# Designing an antibody Fv against an ArsR/SmtB family transcription factor

The binder covered a largely helical surface on an ArsR/SmtB family transcription factor from Actinomycetes. The site combined a stretch near the N-terminus, the end of a central helix with the loop after it, and one face of a helix near the C-terminus.

Target sequence: MARLLGPGRARVLAEVRTPATSSQLAVALDLSLGTVSAHLATLRQAGVVTRQRTGRSVYYERTPLGDELVGLITGAVGSPVRR

Starting Fv: VH: QVQLKESGPGLVAPSQSLSITCTVSGFSLADETFNWVRQPPGKGLEWLGMIIFGLAISYNSALKSRLSISKDNSKSQVFLKMNSLHTDDTARYYCARTEFGALRYWGQGTTLTVSS VL: DIQMTQSPASLSASVGETVTITCRASGNIGIYLAWYQQKQGKSPQLLVYYEDDLADGVPSRFSGSGSGTQYSLKINSLQPEDFGSYYCQHHYRLTSTFGGGTKLEIK

The predicted pose of the binder on its target:
């Protein structure tokens, strides 16, 4: 099931753990803005990502559903990821 | 044109198993999230479960031990199976496709009667 | 699981009136609440998602509001075609729950 989203989409879903703009995601993931925007559209349709306007920027973040989905996909082992 | 159509056995005896098929058209099944919902005669809606992107599956907590949801992308079909049927499982069963977390597209539903 | 308590269970109103249906969640569900209309003998239809966003094709006389655990669906200037049942639903996490429903009778 780790192949559900494809490599780029899975990377976008993982990266939006903290709120980010599409431009920030494109830089962070080394993907085109168009590719990131297409992935974000698919993730929003599924209800696992939402967007919010803050000031002049549009930020994307995981919904609570999206957070639980990522937990299931990664095995939900309960180990805190240390950064 | 998004379309969802449920099909099932109509009438089943208690203690037997149910299998309902949702056939979809007008979109690719692989990237979509589907829910199963039922409605007993004259009563409200009850969420049964969902399959998210065909990867993760979640069920109504009270029914989880009796439910199984799966799909076949090549046939454009989503499946609901329910074991150990009771007369209380008599209801109209719907499949629905999620959009922005909500149930945007619904099938017409199919009626299951559980009776001796 | 988060439970949804919907009220009233039934409601009678005249064409042209404004009505409000409420749902209370047993825990905070943020914006992750939807409203549905079901006419007799038909499948449910989405009215509102994300608490207050109207689904495509839904008349502007419908509006959703609320926050935290308290949510409302308001129907301004009730029309004959608004007769039917209404349900709220949260989709806050992997499990979901519908409210008990409200039957709206126009008279």
């Amino acid at each position: 099931m780790a192949r559900l989203l494809g490599p780029g989409r899975a990377r976008v879903l993982a990266e939006v753990r903290t709120p980010a703009t599409s431009s920030q995601l494109a830089v962070a993931l080394d993907l085109s803005l168009g590719t990131v925007s297409a992935h974000l559209a698919t993730l929003r349709q599924a209800g696992v990502v939402t967007r919010q306007r803050t000031g002049r920027s549009v930020y994307y973040e995981r919904t609570p559903l999206g957070d639980e989905l990522v937990g299931l996909i990664t095995g939900a082992v309960g180990s805190p990821v240390r950064r | 044109q998004v379309q969802l159509k449920e099909s099932g056995p109509g009438l089943v005896a208690p203690s037997q198993s149910l299998s309902i098929t949702c056939t979809v058209s007008g979109f690719s099944l692989a990237d979509e999230t589907f829910n199963w919902v039922r409605q007993p005669p004259g009563k409200g809606l009850e969420w049964l479960g969902m399959i998210i992107f065909g990867l993760a599956i979640s069920y109504n907590s009270a029914l989880k031990s009796r439910l199984s949801i799966s799909k076949d992308n090549s046939k454009s079909q989503v499946f609901l199976k329910m074991n150990s049927l009771h007369t209380d499982d008599t209801a109209r069963y719907y499949c629905a496709r999620t959009e922005f977390g909500a149930l945007r597209y619904w099938g017409q539903g199919t009626t299951l009667t559980v009776s001796s | 699981d988060i439970q949804m308590t919907q009220s009233p269970a039934s409601l009678s109103a005249s064409v042209g009136e404004t009505v409000t249906i409420t749902c209370r969640a047993s825990g905070n569900i943020g914006i992750y609440l939807a409203w549905y209309q079901q006419k007799q003998g038909k499948s449910p239809q989405l009215l509102v998602y994300y608490e207050d966003d109207l689904a495509d094709g839904v008349p502007s006389r419908f509006s959703g509001s609320g926050s935290g655990t308290q949510y409302s669906l308001k129907i301004n200037s009730l029309q004959p075609e608004d007769f039917g049942s209404y349900y709220c639903q949260h989709h806050y996490r992997l499990t979901s729950t519908f409210g008990g429903g409200t039957k709206l009778e126009i008279k």

No structure or outcome here was measured: each structure was predicted, and each mutation was judged by comparing modelled interfaces. The prefixes H: and L: mark the antibody's heavy and light chains, and unprefixed residues belong to the target. Numbering is sequential along each chain and follows no antibody scheme.

At the start, CDR-H2 lay against a mostly nonpolar patch that included L43, A46, L69 and I73, while H:D31 in CDR-H1 formed a salt bridge with R9. CDR-H3 met the helix end at R44 and Q45, and the light chain covered T63, P64 and the helix running on to L72. Each design was made from, and compared with, the best one so far, called the working design.

## H:F100A

H:F100A ranked about the same as the starting design. In CDR-H3, the phenylalanine had packed against R44 and Q45 and formed a backbone-to-backbone hydrogen bond with Q45. Alanine kept the bond but gave up the packing. Meanwhile H:G101 gained its own backbone bond to Q45, H:T33 reached A46 and L:L94 reached L69, which may have offset the missing ring. The mutation was not kept.

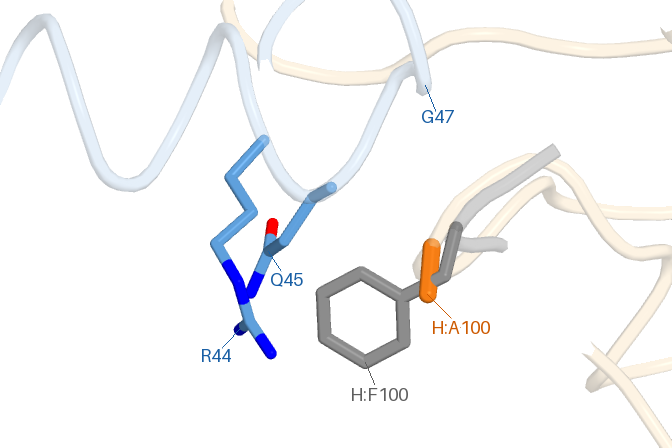
H:F100A beside R44, Q45 and G47, with the old side chain in gray, the new one in orange and target residues in blue. Throughout, dashed lines are the polar contacts of just the one model drawn; a bond that most other predictions lack is treated as absent in the text.

## H:L55Y

H:L55Y left predicted binding essentially unchanged. This CDR-H2 leucine had touched both L4 and I73, whereas tyrosine touched only L4. The position apparently had room for a ring but gained nothing from it, and leucine stayed.

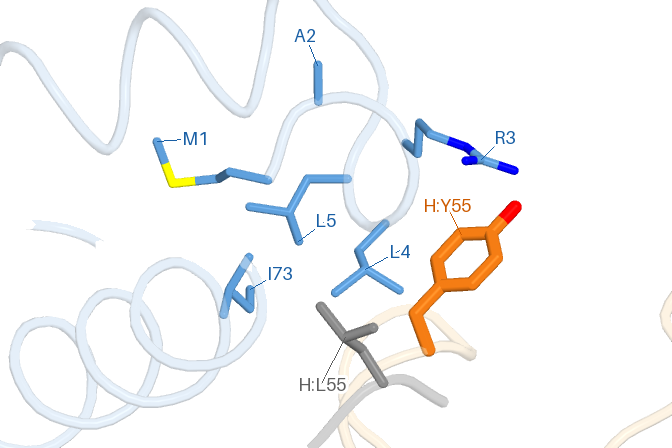
H:L55Y with target residues M1 to L5 and I73.

## H:I52T + H:F53L

The pair H:I52T + H:F53L ranked far worse. In CDR-H2, H:I52 had rested on L69, and H:F53 on L5, T42, L43, A46 and V48. The variant had no reliable predicted pose. Shrinking adjacent side chains and making one polar plausibly left this nonpolar patch poorly covered, though neither mutation could be blamed alone. Both were discarded.

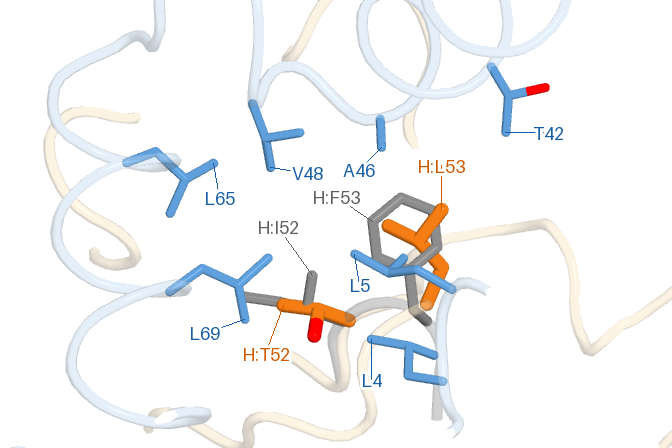
H:I52T + H:F53L laid onto the earlier design's pose, near L5, T42, A46, V48 and L69.

## H:F100L

H:F100L was predicted to strengthen binding. Leucine retained the phenylalanine's packing on R44 and Q45 and its backbone bond to Q45. It added a further hydrogen bond from its backbone to Q45, and H:G101 bonded to the Q45 backbone too.

Alanine had also allowed the H:G101 bond, but without the packing. Leucine thus seemed compact enough to let the loop settle against the helix end, yet long enough to lie along the nonpolar stems of R44 and Q45. This became the working design. In its model, H:T98 touched A46, H:F53 touched R9, T42, L43 and A46, and H:L55 lay against P7 and I73.

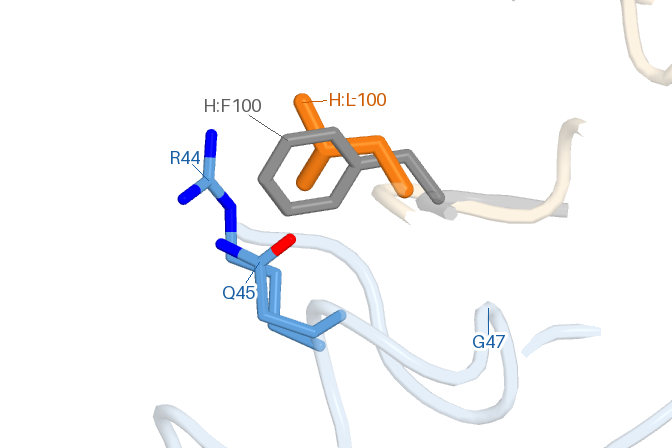
H:F100L next to R44, Q45 and G47.

## H:L100N + L:R93S

Together, H:L100N + L:R93S ranked worse than the working design. Asparagine kept the backbone-to-backbone bond with Q45 and hydrogen-bonded to R44, but lost leucine's packing and its additional bond to Q45. In CDR-L3, L:R93 had lain against E68, while serine only grazed L65 and E68 and removed a positive charge near the glutamate. The new bond to R44 apparently did not cover these losses. The cost could not be divided between the mutations, and neither was kept.

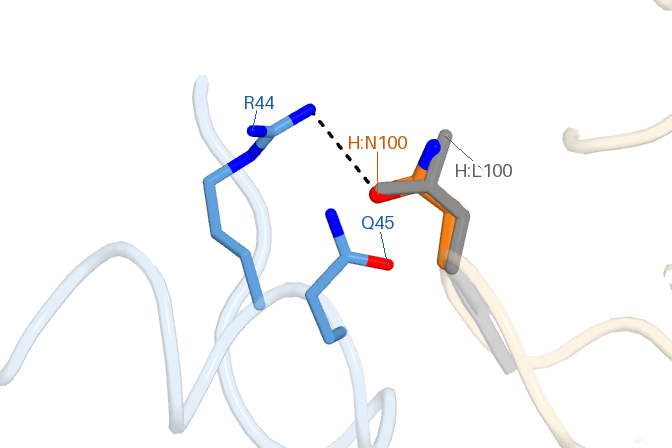
H:L100N with R44 and Q45.

## L:Y92L

Predicted binding weakened with L:Y92L. Like the tyrosine, leucine at this CDR-L3 position packed on P64 and formed a backbone bond with L65. The pose shifted, however, and H:L55 picked up L5. Aromatic rings often stack well on proline, so tyrosine may have seated the light chain better, but the contacts alone did not explain the decline. Tyrosine was retained.

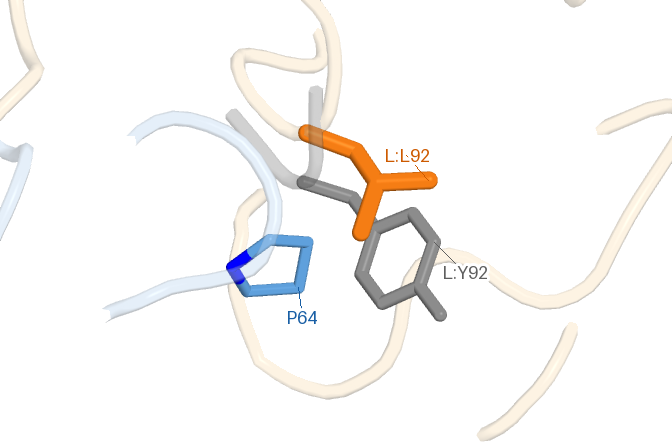
L:Y92L against P64.

## L:Y32D

L:Y32D ranked far below the working design. This CDR-L1 tyrosine had covered T63 and P64, where a loop enters the helix near the C-terminus. With aspartate, the complex could not be modelled with confidence. A short, charged side chain probably could not replace the broad face of the ring on this uncharged spot. The mutation was dropped.

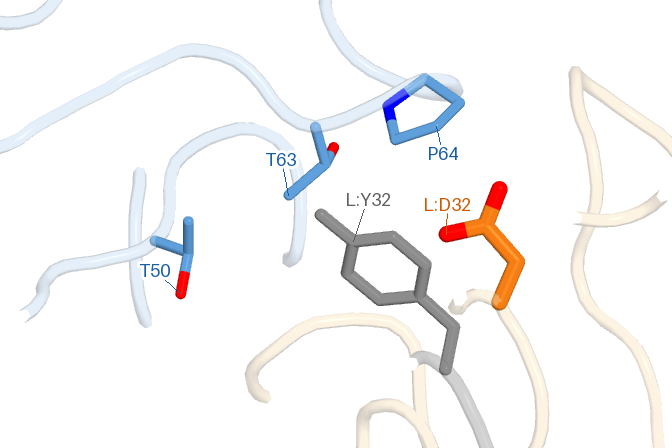
L:Y32D near T50, T63 and P64.

## H:T98F

H:T98F was predicted to weaken binding greatly. The CDR-H3 threonine had packed on A46, and phenylalanine reached both A46 and G47, but the pose moved. H:I52 lost L69, H:F53 lost R9, and H:L100 lost its additional bond to Q45. New contacts of H:L55 with L4 and H:E99 with Q45 did not compensate. The ring was probably too bulky for this spot and displaced the surrounding loops, so threonine remained.

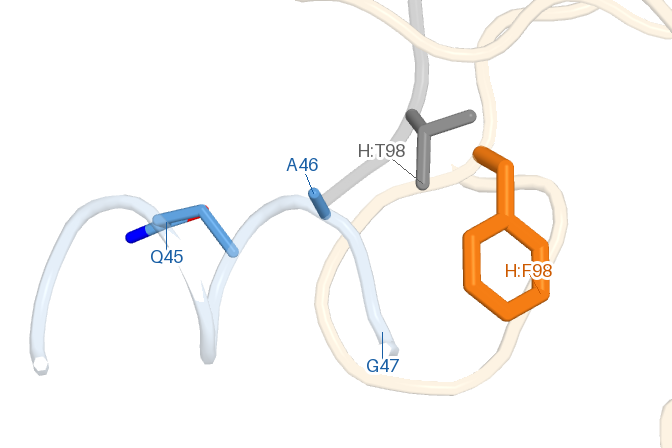
H:T98F beside Q45, A46 and G47.

## L:Y32L

L:Y32L ranked far worse. The tyrosine's packing on T63 and P64 again gave way to a model with no dependable pose. Since uncharged leucine fared like aspartate, charge alone was unlikely to explain the earlier result. Both outcomes suggested a need for the tyrosine's reach or flat shape, which plain hydrophobicity did not supply. The working design was unchanged.

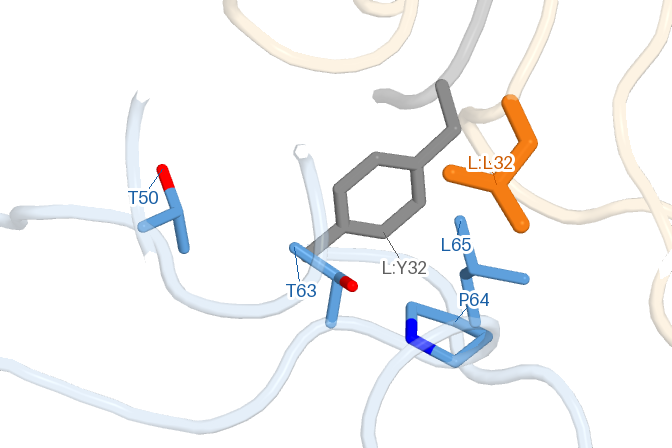
L:Y32L with T50, T63, P64 and L65.

## H:L100I

H:L100I ranked worse than its leucine parent. Isoleucine still packed on Q45 and bonded to its backbone, but the R44 contact, the additional bond to Q45 and the H:G101 bond all disappeared. The two side chains are isomers, which pointed to shape: isoleucine branches next to the backbone and may have hindered the loop's close approach. Leucine was kept.

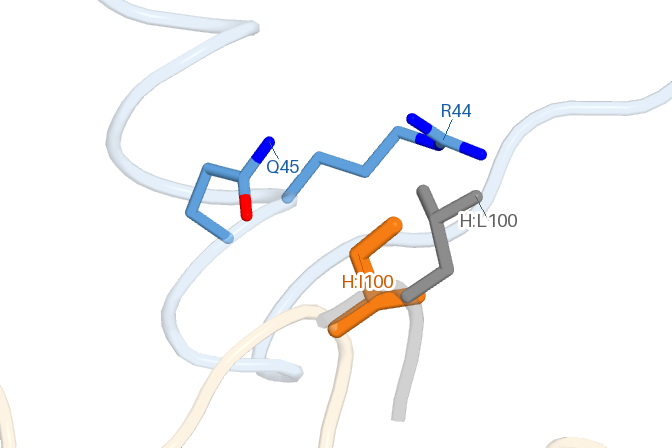
H:L100I beside R44 and Q45.

## H:F53H + H:T98I

A large loss of binding was predicted for H:F53H + H:T98I. H:F53 had packed on R9, T42, L43 and A46, with H:T98 also on A46, and the variant could not be placed reliably. Histidine brought polarity to a mostly nonpolar patch, while isoleucine added bulk where phenylalanine had already been costly. Either or both could have been responsible, and neither was carried forward.

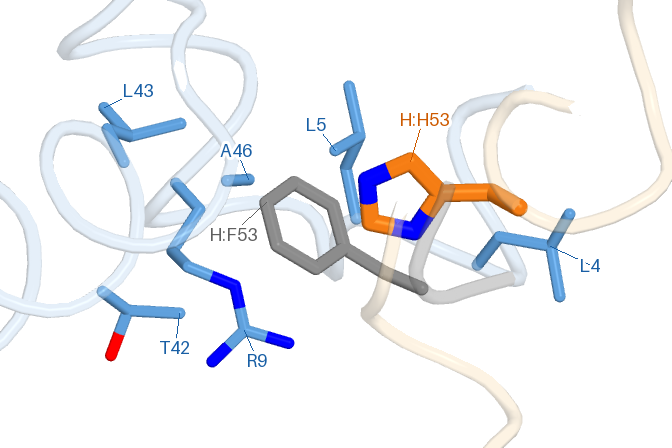
H:F53H among L4, L5, R9, T42, L43 and A46.

## H:G101I + L:L94T

H:G101I + L:L94T ranked much worse. Isoleucine packed on G47 but lacked the glycine's backbone bond to Q45. In CDR-L3, threonine kept leucine's contacts with L65 and E68 and its backbone bond to E68. It added another hydrogen bond to E68 but no longer reached L72.

The pose shifted as well. H:F53 traded R9 and T42 for L5 and L69, H:L55 gained L4, and H:T98 left A46. Crowding in CDR-H3 and reduced nonpolar cover on the helix were both plausible causes, and the pair was set aside without being separated.

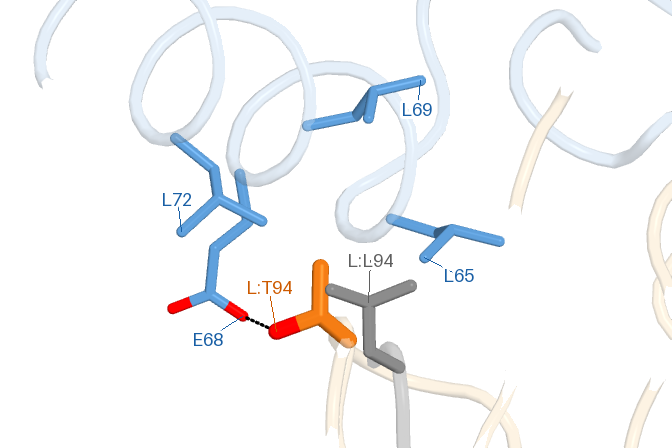
L:L94T facing L65, E68, L69 and L72.

## H:L55S

H:L55S was predicted to weaken binding. Leucine had spanned P7 and I73. Serine instead touched L4 and hydrogen-bonded to its backbone, while H:F53 gained L5. Tyrosine had earlier lost I73 without penalty, so that contact alone was an unlikely explanation. More probably, the position benefited from a sizeable nonpolar surface, which serine lacked. Leucine stayed in place.

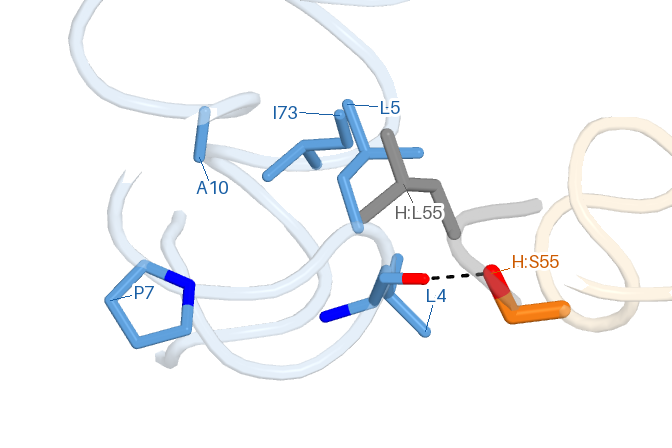
H:L55S near L4, L5, P7, A10 and I73.

## L:S96Q

With L:S96Q, the design ranked better. The CDR-L3 serine had made no consistent contact with the target, and glutamine only brushed L65. The longer side chain may have filled space at the interface or supported the loop, but so faint a contact did not account for the gain. The mutation joined H:F100L in the working design.

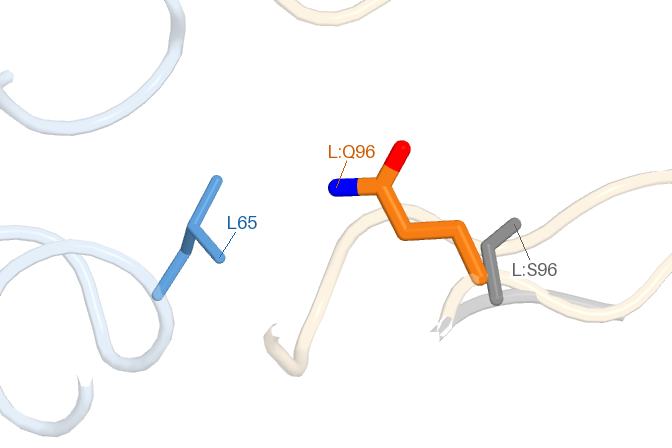
L:S96Q near L65.

## H:A30S + H:F53I

The combination H:A30S + H:F53I was predicted to strengthen binding. Neither alanine nor serine at H:30, in CDR-H1, made steady contact with the target. At H:53, isoleucine kept the T42 contact, gave up L43 and A46, and replaced packing on R9 with a hydrogen bond from its own backbone. Nearby, H:L55 gained R9 and H:A56 gained L72.

A more compact side chain may have let CDR-H2 sit closer, although an indirect effect of H:A30S could not be excluded. A ring at H:53 was evidently dispensable here, even though the earlier pairs containing leucine or histidine had ranked far worse. Both mutations entered the working design.

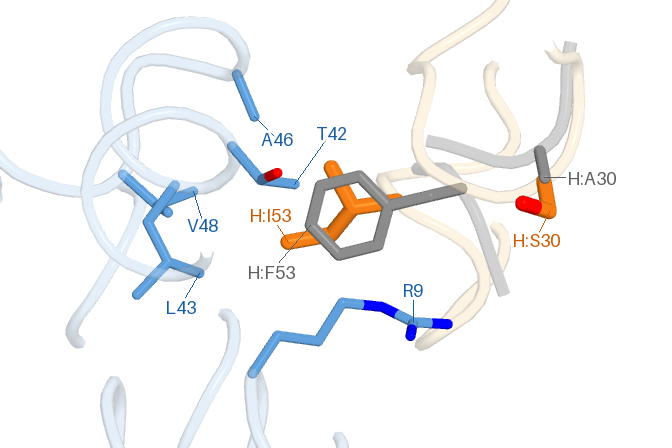
H:A30S + H:F53I with R9, T42, L43, A46 and V48.

## H:I52F

H:I52F ranked below the working design. Isoleucine had packed on L69 alone, while phenylalanine also reached V48 and L65. H:L55 lost its contact with R9, however, suggesting that the ring gained its wider reach by disturbing the rest of CDR-H2. Isoleucine was retained.

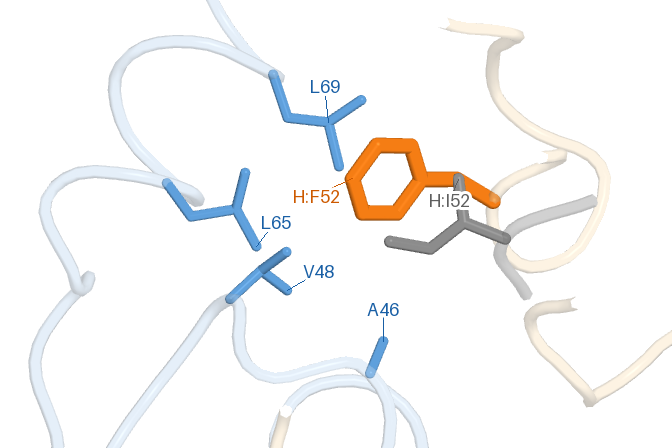
H:I52F among A46, V48, L65 and L69.

## The final design

The best design carried H:A30S + H:F53I + H:F100L + L:S96Q. It ranked far better than the start, and its interface was predicted with confidence.

Final Fv: VH: QVQLKESGPGLVAPSQSLSITCTVSGFSLSDETFNWVRQPPGKGLEWLGMIIIGLAISYNSALKSRLSISKDNSKSQVFLKMNSLHTDDTARYYCARTELGALRYWGQGTTLTVSS VL: DIQMTQSPASLSASVGETVTITCRASGNIGIYLAWYQQKQGKSPQLLVYYEDDLADGVPSRFSGSGSGTQYSLKINSLQPEDFGSYYCQHHYRLTQTFGGGTKLEIK

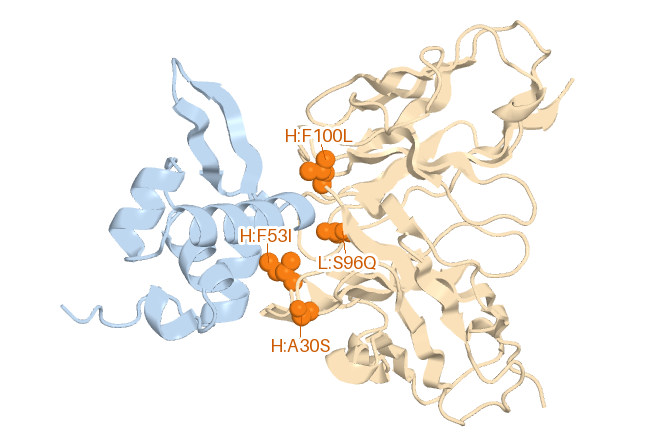
The whole final complex, with the target in pale blue, the binder in pale orange and side chains that differ from the start as orange spheres.

## What this target wants from a binder

At the helix end formed by R44, Q45 and A46, the predictions favored a close backbone approach by CDR-H3. Leucine suited H:100 best, combining packing with hydrogen bonds to Q45. It was flanked by the small H:T98 on A46 and by H:G101, which also bonded to Q45.

For CDR-H2, the models favored medium-sized aliphatic side chains: H:I52 on L69, H:I53 on T42 (tested only with H:A30S), and H:L55 against P7, R9, A10 and I73. H:A56 added a contact with L72, and R9 was held by the H:I53 backbone and a salt bridge from H:D31.

On the light chain, the predictions favored tyrosines at L:32 and L:92 around P64, with L:32 especially sensitive, and glutamine over serine at L:96. The final model also placed L:L94 along L65, E68, L69 and L72, and L:R93 in a salt bridge with E68, though neither was mutated alone.

The predictions argued against phenylalanine at H:52 or H:98, isoleucine at H:100, serine at H:55, and giving up either tyrosine on P64. An added contact or hydrogen bond often accompanied a worse rank when neighboring contacts were lost, so the favored mutations were those that fitted without costing the rest of the interface.